Mutating a nanobody against a Synechococcus J domain-containing protein

The target, a J domain-containing protein from Synechococcus: MPGISERELSTALNAATDHWVNLYGTTANEAVLEAAMVWLGQDIWPQSDQAEGRPFTWSALEHWILECAPSWPAGPPSFERVMVAAGLLEDPFSTATLCIRLPTLIRRFVHRFRRRRQGTSFQTLEHTMTLQGALKVLEIPFVAGERLTLKRIREAYREQAQLHHPDSGGSADTMRRLNEAYQLLKELYRKSA

The starting nanobody, numbered sequentially along its chain: QVQLQESGGGLVQAGDSLRLSCTTSGSIRSFRAVGWFRQAPGEEREFGASINRFGDTSYADSVKGRFTISRDNAKNTVYLQMNSLKAEDTAVYYCAAATLRRSPRPSITVYWGQGTQVTVSS

A model of the two together, with the target as the first chain:
Amino acid sequence: MPGISERELSTALNAATDHWVNLYGTTANEAVLEAAMVWLGQDIWPQSDQAEGRPFTWSALEHWILECAPSWPAGPPSFERVMVAAGLLEDPFSTATLCIRLPTLIRRFVHRFRRRRQGTSFQTLEHTMTLQGALKVLEIPFVAGERLTLKRIREAYREQAQLHHPDSGGSADTMRRLNEAYQLLKELYRKSA
Amino acid sequence: QVQLQESGGGLVQAGDSLRLSCTTSGSIRSFRAVGWFRQAPGEEREFGASINRFGDTSYADSVKGRFTISRDNAKNTVYLQMNSLKAEDTAVYYCAAATLRRSPRPSITVYWGQGTQVTVSS
């Protein structure tokens, strides 16, 4: 089985980082990384017709990756590593085109967070809120080593809603943005079970 | 046991077209990717084209623009349409399918067909 070369791997990691920075103006924070890890474990890792399978863990994925990428960098998970790992899991045969495929993979990740489940119907919520925008609207700080939890998201929402409620002089537009950000993050972290 | 069966190889003239088929014994949707590799005499097997479970395709530079990979999930078949064939395309063409085995430990598993000969005469 041909693997990914060190040069191809480095190029792909840089392409993932560069594409995210081009979209959002900054590198992915821990909340974005956690969302990407959930997406990888829910949408990419599973094989639907396998009778048996190990649940997703980062170490299980890295064991597999080292078979096709011996120069896989040491260290903790990162957004670019999640995206490159997703690309290899989707197609381990075409490693030379991986850097070209990464923008599409990143767009799929972003689109997954924009979708909402509504009763029995699908709704497309394009242009309502980006993941980075939702974190900024709720003023959720990036803190190294901390995990974003549903509890923290609820607490941030309550604080912002009190400050910006129309009865306290806030605007309906601000409350609508707060509600959109809250719903996006709640849906993402509810499905992380 | 997954089995892959190639068909459609043969002798053609330069400039001709040929369509290869690869039929799987199980559901084609269970694989991460299905692809075509080729091996000319005395050379190592090289990547030609692949299609993943989402329908995304990838091609080696040497065949891009001339070869098209596609699949039919209902028939559990992957096709390689080869146009504008050249003498350099002469090889045994192998279908390959990849899955992730997650137990007892994470590993990639690749299944190979027996190969089909394509010969392009000048």

All structures and effects on binding described here are computed, and none has been measured in an experiment.

The first mutant, S50D/S107L, ranks far lower than the starting nanobody and has no reliable modeled pose. Originally, S50 in CDR2 hydrogen-bonds to target D91 and rests against F93, while S107 in CDR3 hydrogen-bonds to target E67. Aspartate would set a negative charge beside D91, and leucine cannot replace the bond to E67.

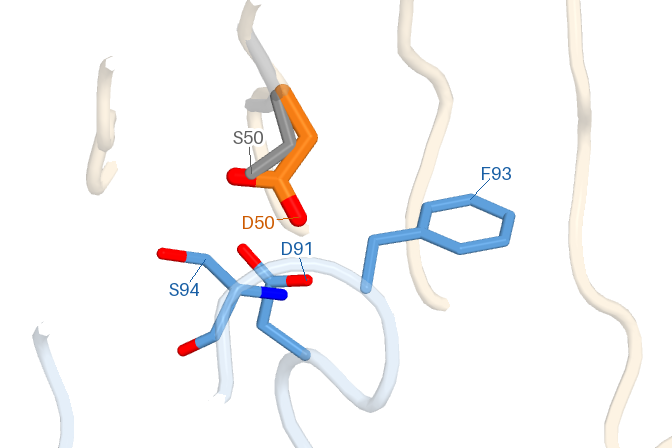
S50D overlaid on the earlier pose near target D91, F93 and S94, with the old side chain gray, the new one orange and target residues blue. Each close-up shows one of several predicted models, with close polar atoms joined by dashes; some don't hold up in repeat predictions, and the text doesn't count them.

A33I/P106F is expected to reduce affinity sharply, and its placement is uncertain. A33 in CDR1 fits against target D91 and F93, and P106 in CDR3 against target A60. Both replacements are bulkier, so crowding is plausible.

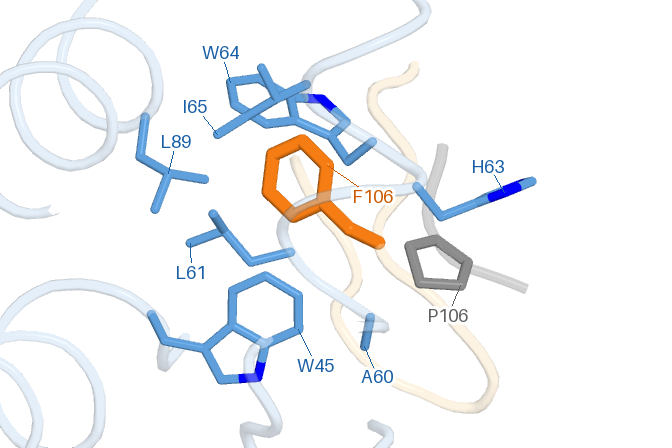
P106F overlaid on the earlier pose near target W45, A60, H63 and W64.

With L100N/R105S, both in CDR3, predicted affinity decreases. Leucine lies against the target's W45 and W64, whereas the polar asparagine only grazes W45 and S48, probably a poor trade on an aromatic surface. Serine also gives up the arginine's contact with target H63.

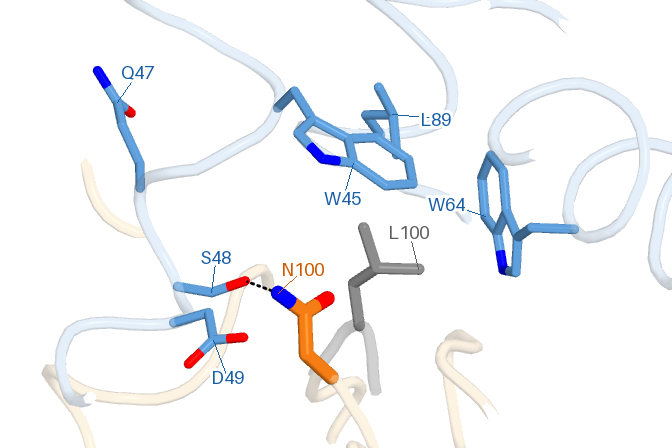
L100N near target W45, Q47, S48 and W64.

R32M/S58G ranks lower. R32 in CDR1 hydrogen-bonds to the target backbone at I44, W45 and P46, and to Q47. Methionine has no side-chain donors and settles against target L89 and P92 instead. In CDR2, glycine drops the serine's hydrogen bonds to target S94 and T97, so either loss could matter.

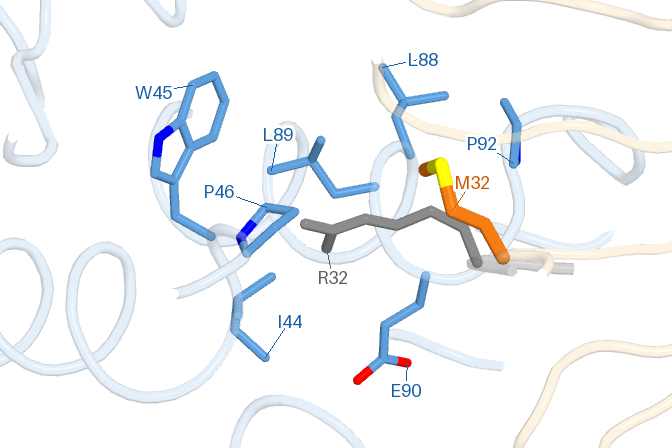
R32M near target I44, W45, P46, L89 and P92.

For S30Q/S107Y, predicted affinity is higher, and this mutant becomes the incumbent. In CDR1, S30 only skims the target, but Q30 leans on target D49 and bonds to Q47 through its own backbone. Y107 loses the serine's bond to target E67, while binder R105 gains a salt bridge there and L100 reaches target Q50 and L89. The benefit may come from these wider adjustments as much as from either side chain.

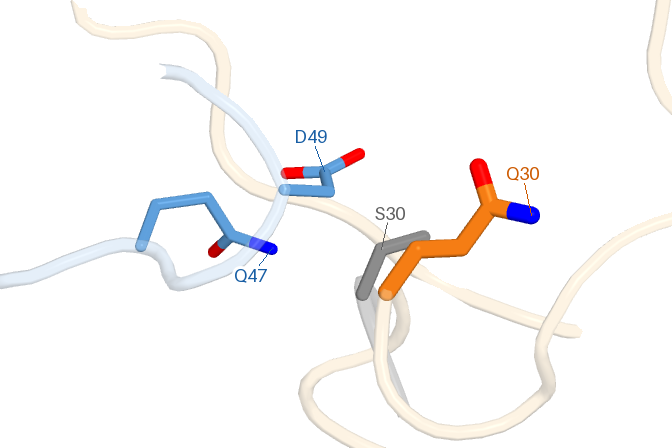
S30Q beside target Q47 and D49.

V34Y/S50K/Y107V ranks far below the incumbent, with no dependable pose. V34 in CDR1 and Y107 make only glancing contacts, with target F93 and W64 respectively. Lysine might seem to suit target D91, but it is much longer than the serine tucked between D91 and F93. Tyrosine at 34 could also strain the nanobody's fold.

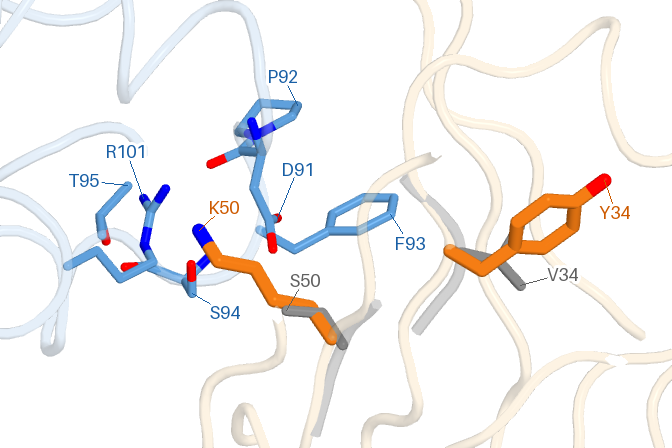
S50K and V34Y overlaid on the earlier pose near target D91, P92 and F93.

Predicted affinity falls steeply for G35F/R102Q/P106I, whose binding mode is unresolved. G35 in CDR1 lies at the edge of target F93, where an added ring may not fit. In CDR3, R102 stretches along target W45, P46, Q47 and G53, and P106 nestles against W45, A60 and W64. Replacing the proline could also loosen the loop.

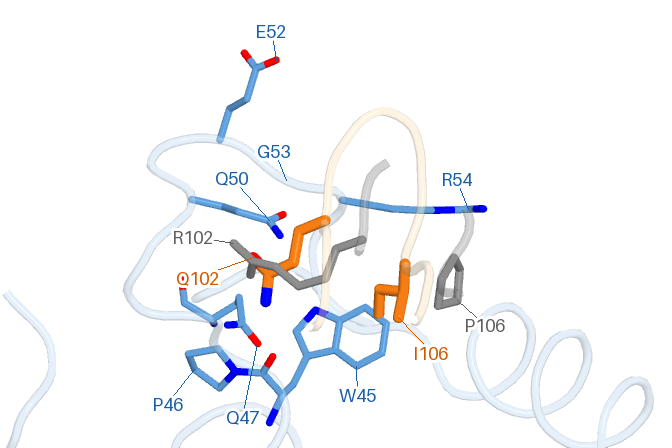
R102Q and P106I overlaid on the earlier pose near target W45, P46, Q47 and G53.

The CDR2 pair N52T/F54R is expected to enhance affinity and is carried forward. Threonine trades the asparagine's hydrogen bond to target E90 for contact with D91. Phenylalanine touched target I44, E90 and R108, and arginine keeps only R108, despite their like charges. Binder R53 also loses bonds to the target backbone. These contacts do not explain the gain, though new packing elsewhere, including binder F37 on target P2 and L100 on W64, may contribute.

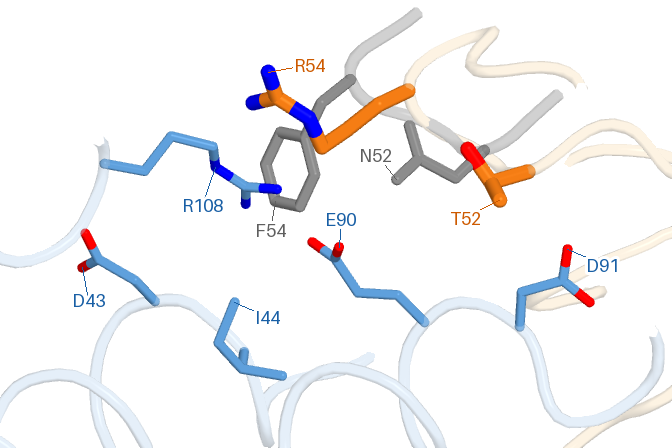
F54R and N52T near target I44, E90, D91 and R108.

G35Y/L100Y/R101I ranks much lower and cannot be placed with confidence. Binder R101 in CDR3 has no lasting target contact to lose. The tyrosines are likelier causes, one adding bulk near target F93 and the other displacing the leucine that fits against W45 and W64.

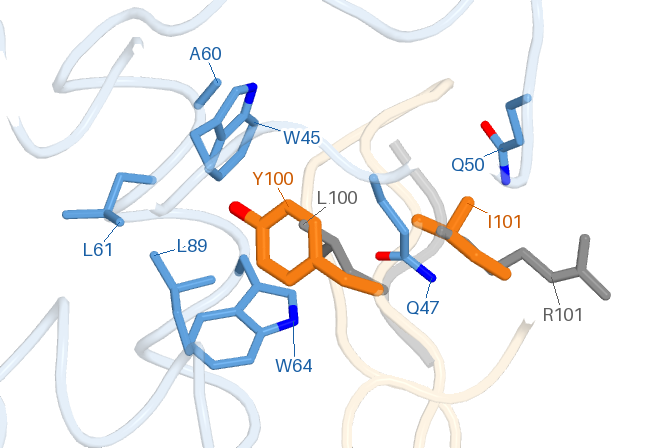
L100Y and R101I overlaid on the earlier pose near target W45, Q47 and W64.

Predicted affinity is lower with R105S/Y107F. Serine leaves target H63, and phenylalanine, lacking the tyrosine's hydroxyl, only brushes the E67 that tyrosine lay against. Binder Q30 and T99 also lose their bonds to target Q47, suggesting that the effect spreads beyond the mutated sites.

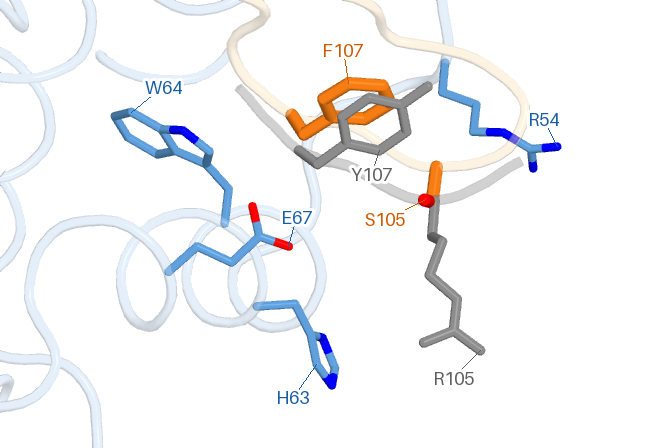
Y107F and R105S near target H63, W64 and E67.

L100G/R102K/I108P, all in CDR3, is expected to reduce affinity greatly. Glycine removes the side chain covering target W45 and W64, and proline retains the isoleucine's contact with W64 but not P92. Lysine reaches target E52, where arginine only skimmed G53 and R54, which seems little compensation for the lost hydrophobic packing.

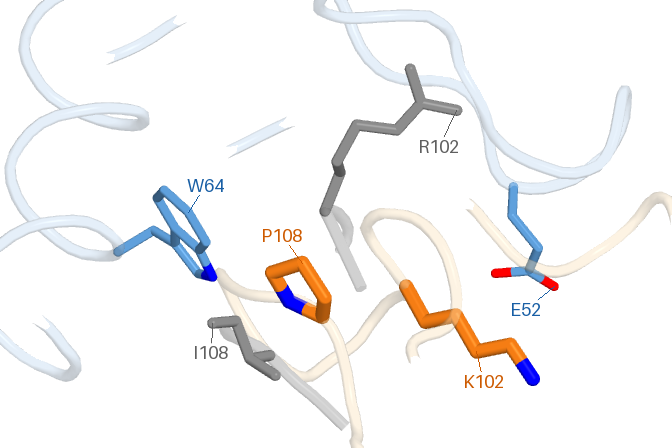
R102K and I108P near target E52 and W64, with the old binder overlaid on the new pose.

R105N/V110F leaves predicted affinity about the same, and the incumbent stays. In CDR3, phenylalanine extends the valine's contact with target F93 to P2 and P92. However, binder F37 loses P2 and asparagine leaves target H63, so gains and losses may cancel.

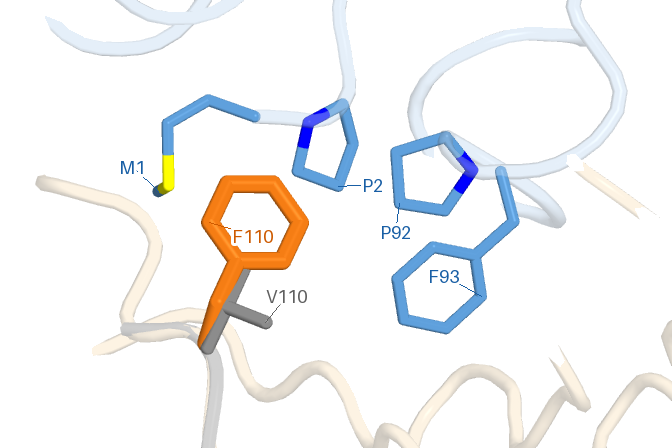
V110F near target M1, P2, P92 and F93.

R102S/R105V ranks roughly level with the incumbent and is not kept. Serine turns a faint contact with target R54 into packing and a hydrogen bond to its backbone. Valine gives up target H63, and binder Q30 and T99 lose their bonds to target Q47. Neither arginine appears indispensable.

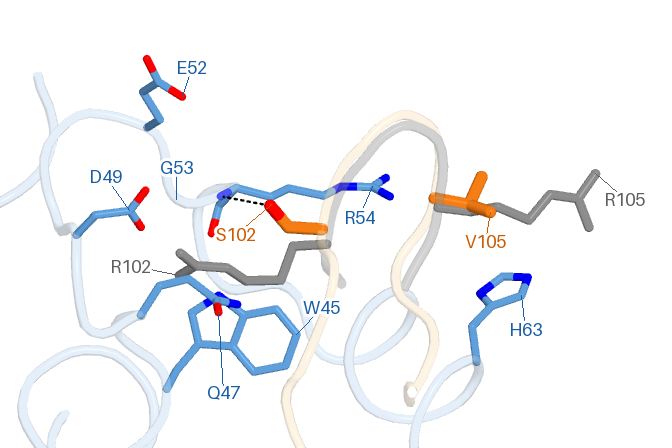
R102S and R105V near target G53, R54 and H63.

With V34I/S50N/D56Q, predicted affinity decreases sharply. Isoleucine remains at the fringe of target F93, asparagine preserves the serine's contacts with D91 and F93, and glutamine in CDR2 removes a negative charge near target E90. None of this explains the drop. Elsewhere, binder A33 loses target D91, L100 loses W64 and W112 loses P2, hinting that slightly larger side chains disturb a close fit.

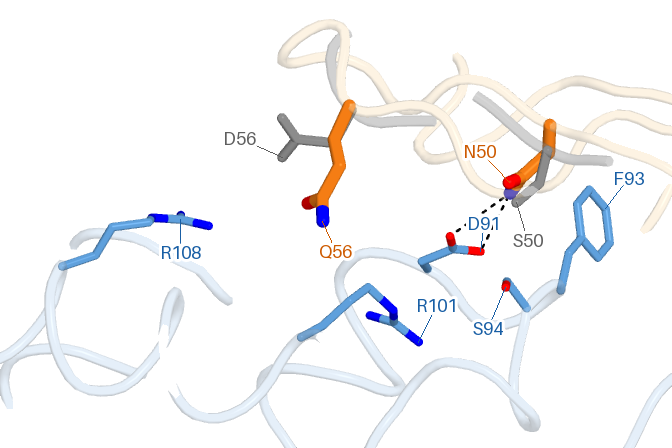
S50N and D56Q near target D91, F93 and R101.

R32K/L100E ranks far lower, without a trustworthy pose. R32 in the incumbent bonds to the target backbone at I44, W45 and L89. Lysine keeps the charge but lacks the broad guanidinium group that can span such sites, and glutamate would bring a charge against the target's W45 and W64.

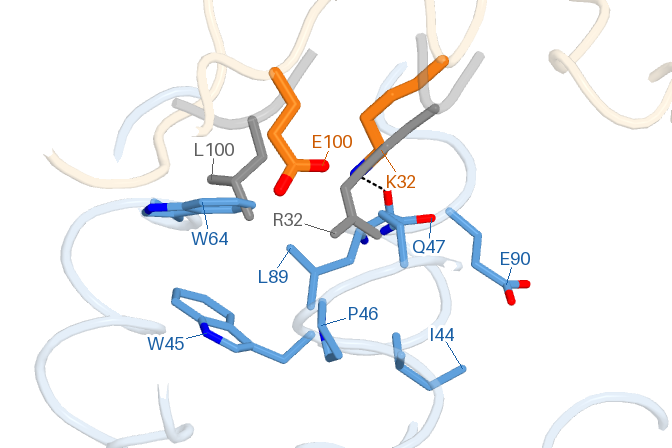
R32K and L100E near target I44, W45, W64 and L89.

R32N/P106L is expected to reduce affinity. The shorter asparagine keeps the bond to the backbone of target L89 but loses I44 and W45. Leucine holds the proline's contacts with target W45 and A60 and adds W64, but loses R54 and a backbone-mediated bond to H63. Binder L100 also slips off W45, so both reach and loop shape may matter.

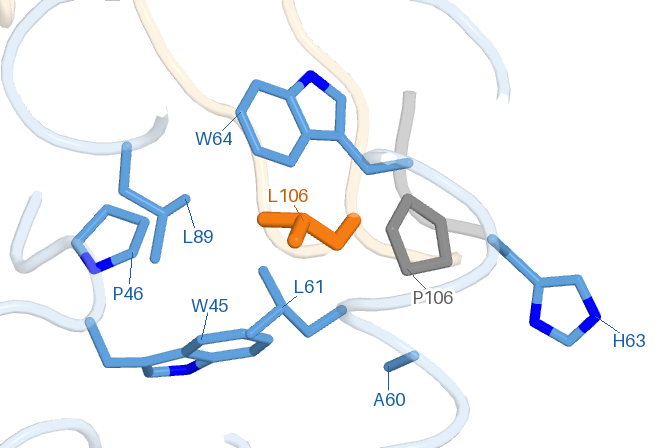
P106L near target W45, A60, H63 and W64.

For S58N/Y107S/I108Y, predicted affinity increases, making this the incumbent. S58 had come to touch the target only lightly, whereas asparagine hydrogen-bonds to target D91 and rests on S94. Restoring serine at 107 weakens contact with target E67. Y108 keeps the isoleucine's W64 and P92, adds target M1, E67 and C68, and hydrogen-bonds to the backbone of P2 and, through its own backbone, to E67. A large ring with a polar tip seems well suited here, though its share of the gain is not isolated.

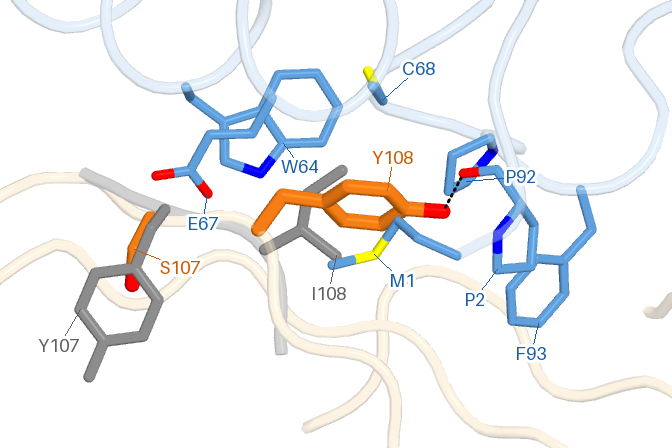
I108Y and Y107S near target M1, P2, W64, E67, C68 and P92.

This mutant is the best overall. It carries S30Q/N52T/F54R/S58N/I108Y, ranks far higher than the start and has a confidently predicted interface.

Its sequence is: QVQLQESGGGLVQAGDSLRLSCTTSGSIRQFRAVGWFRQAPGEEREFGASITRRGDTNYADSVKGRFTISRDNAKNTVYLQMNSLKAEDTAVYYCAAATLRRSPRPSYTVYWGQGTQVTVSS

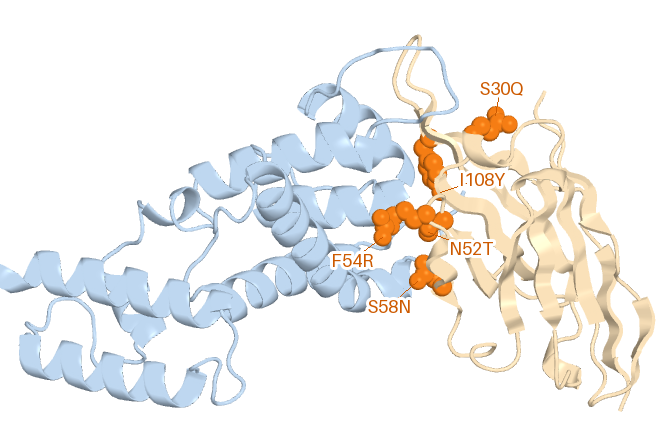
The final complex, with the target pale blue, the binder pale orange and side chains that differ from the start as orange spheres.

The predictions favor a binder that encloses target F93 with the small A33, S50, A96 and A98, alongside the hydrophobic F37, F47 and V110. Target W45 and W64 appear to want the compact nonpolar surface of binder L100 and P106. The target backbone at I44 and W45 suits the long hydrogen-bond donor R32, and target D91 suits the neutral donors S50 and N58. The higher-ranking designs also place Q30 by target Q47 and D49, pair T52 with R54 in CDR2, and fill the space between target P2, W64 and P92 with Y108.

Binder positions 102, 105, 107 and 110 look more tolerant. The predictions argue against enlarging positions 33 to 35, putting charge or bulk at 50, or replacing R32, L100 or P106, although each of these changes was tested only alongside other mutations.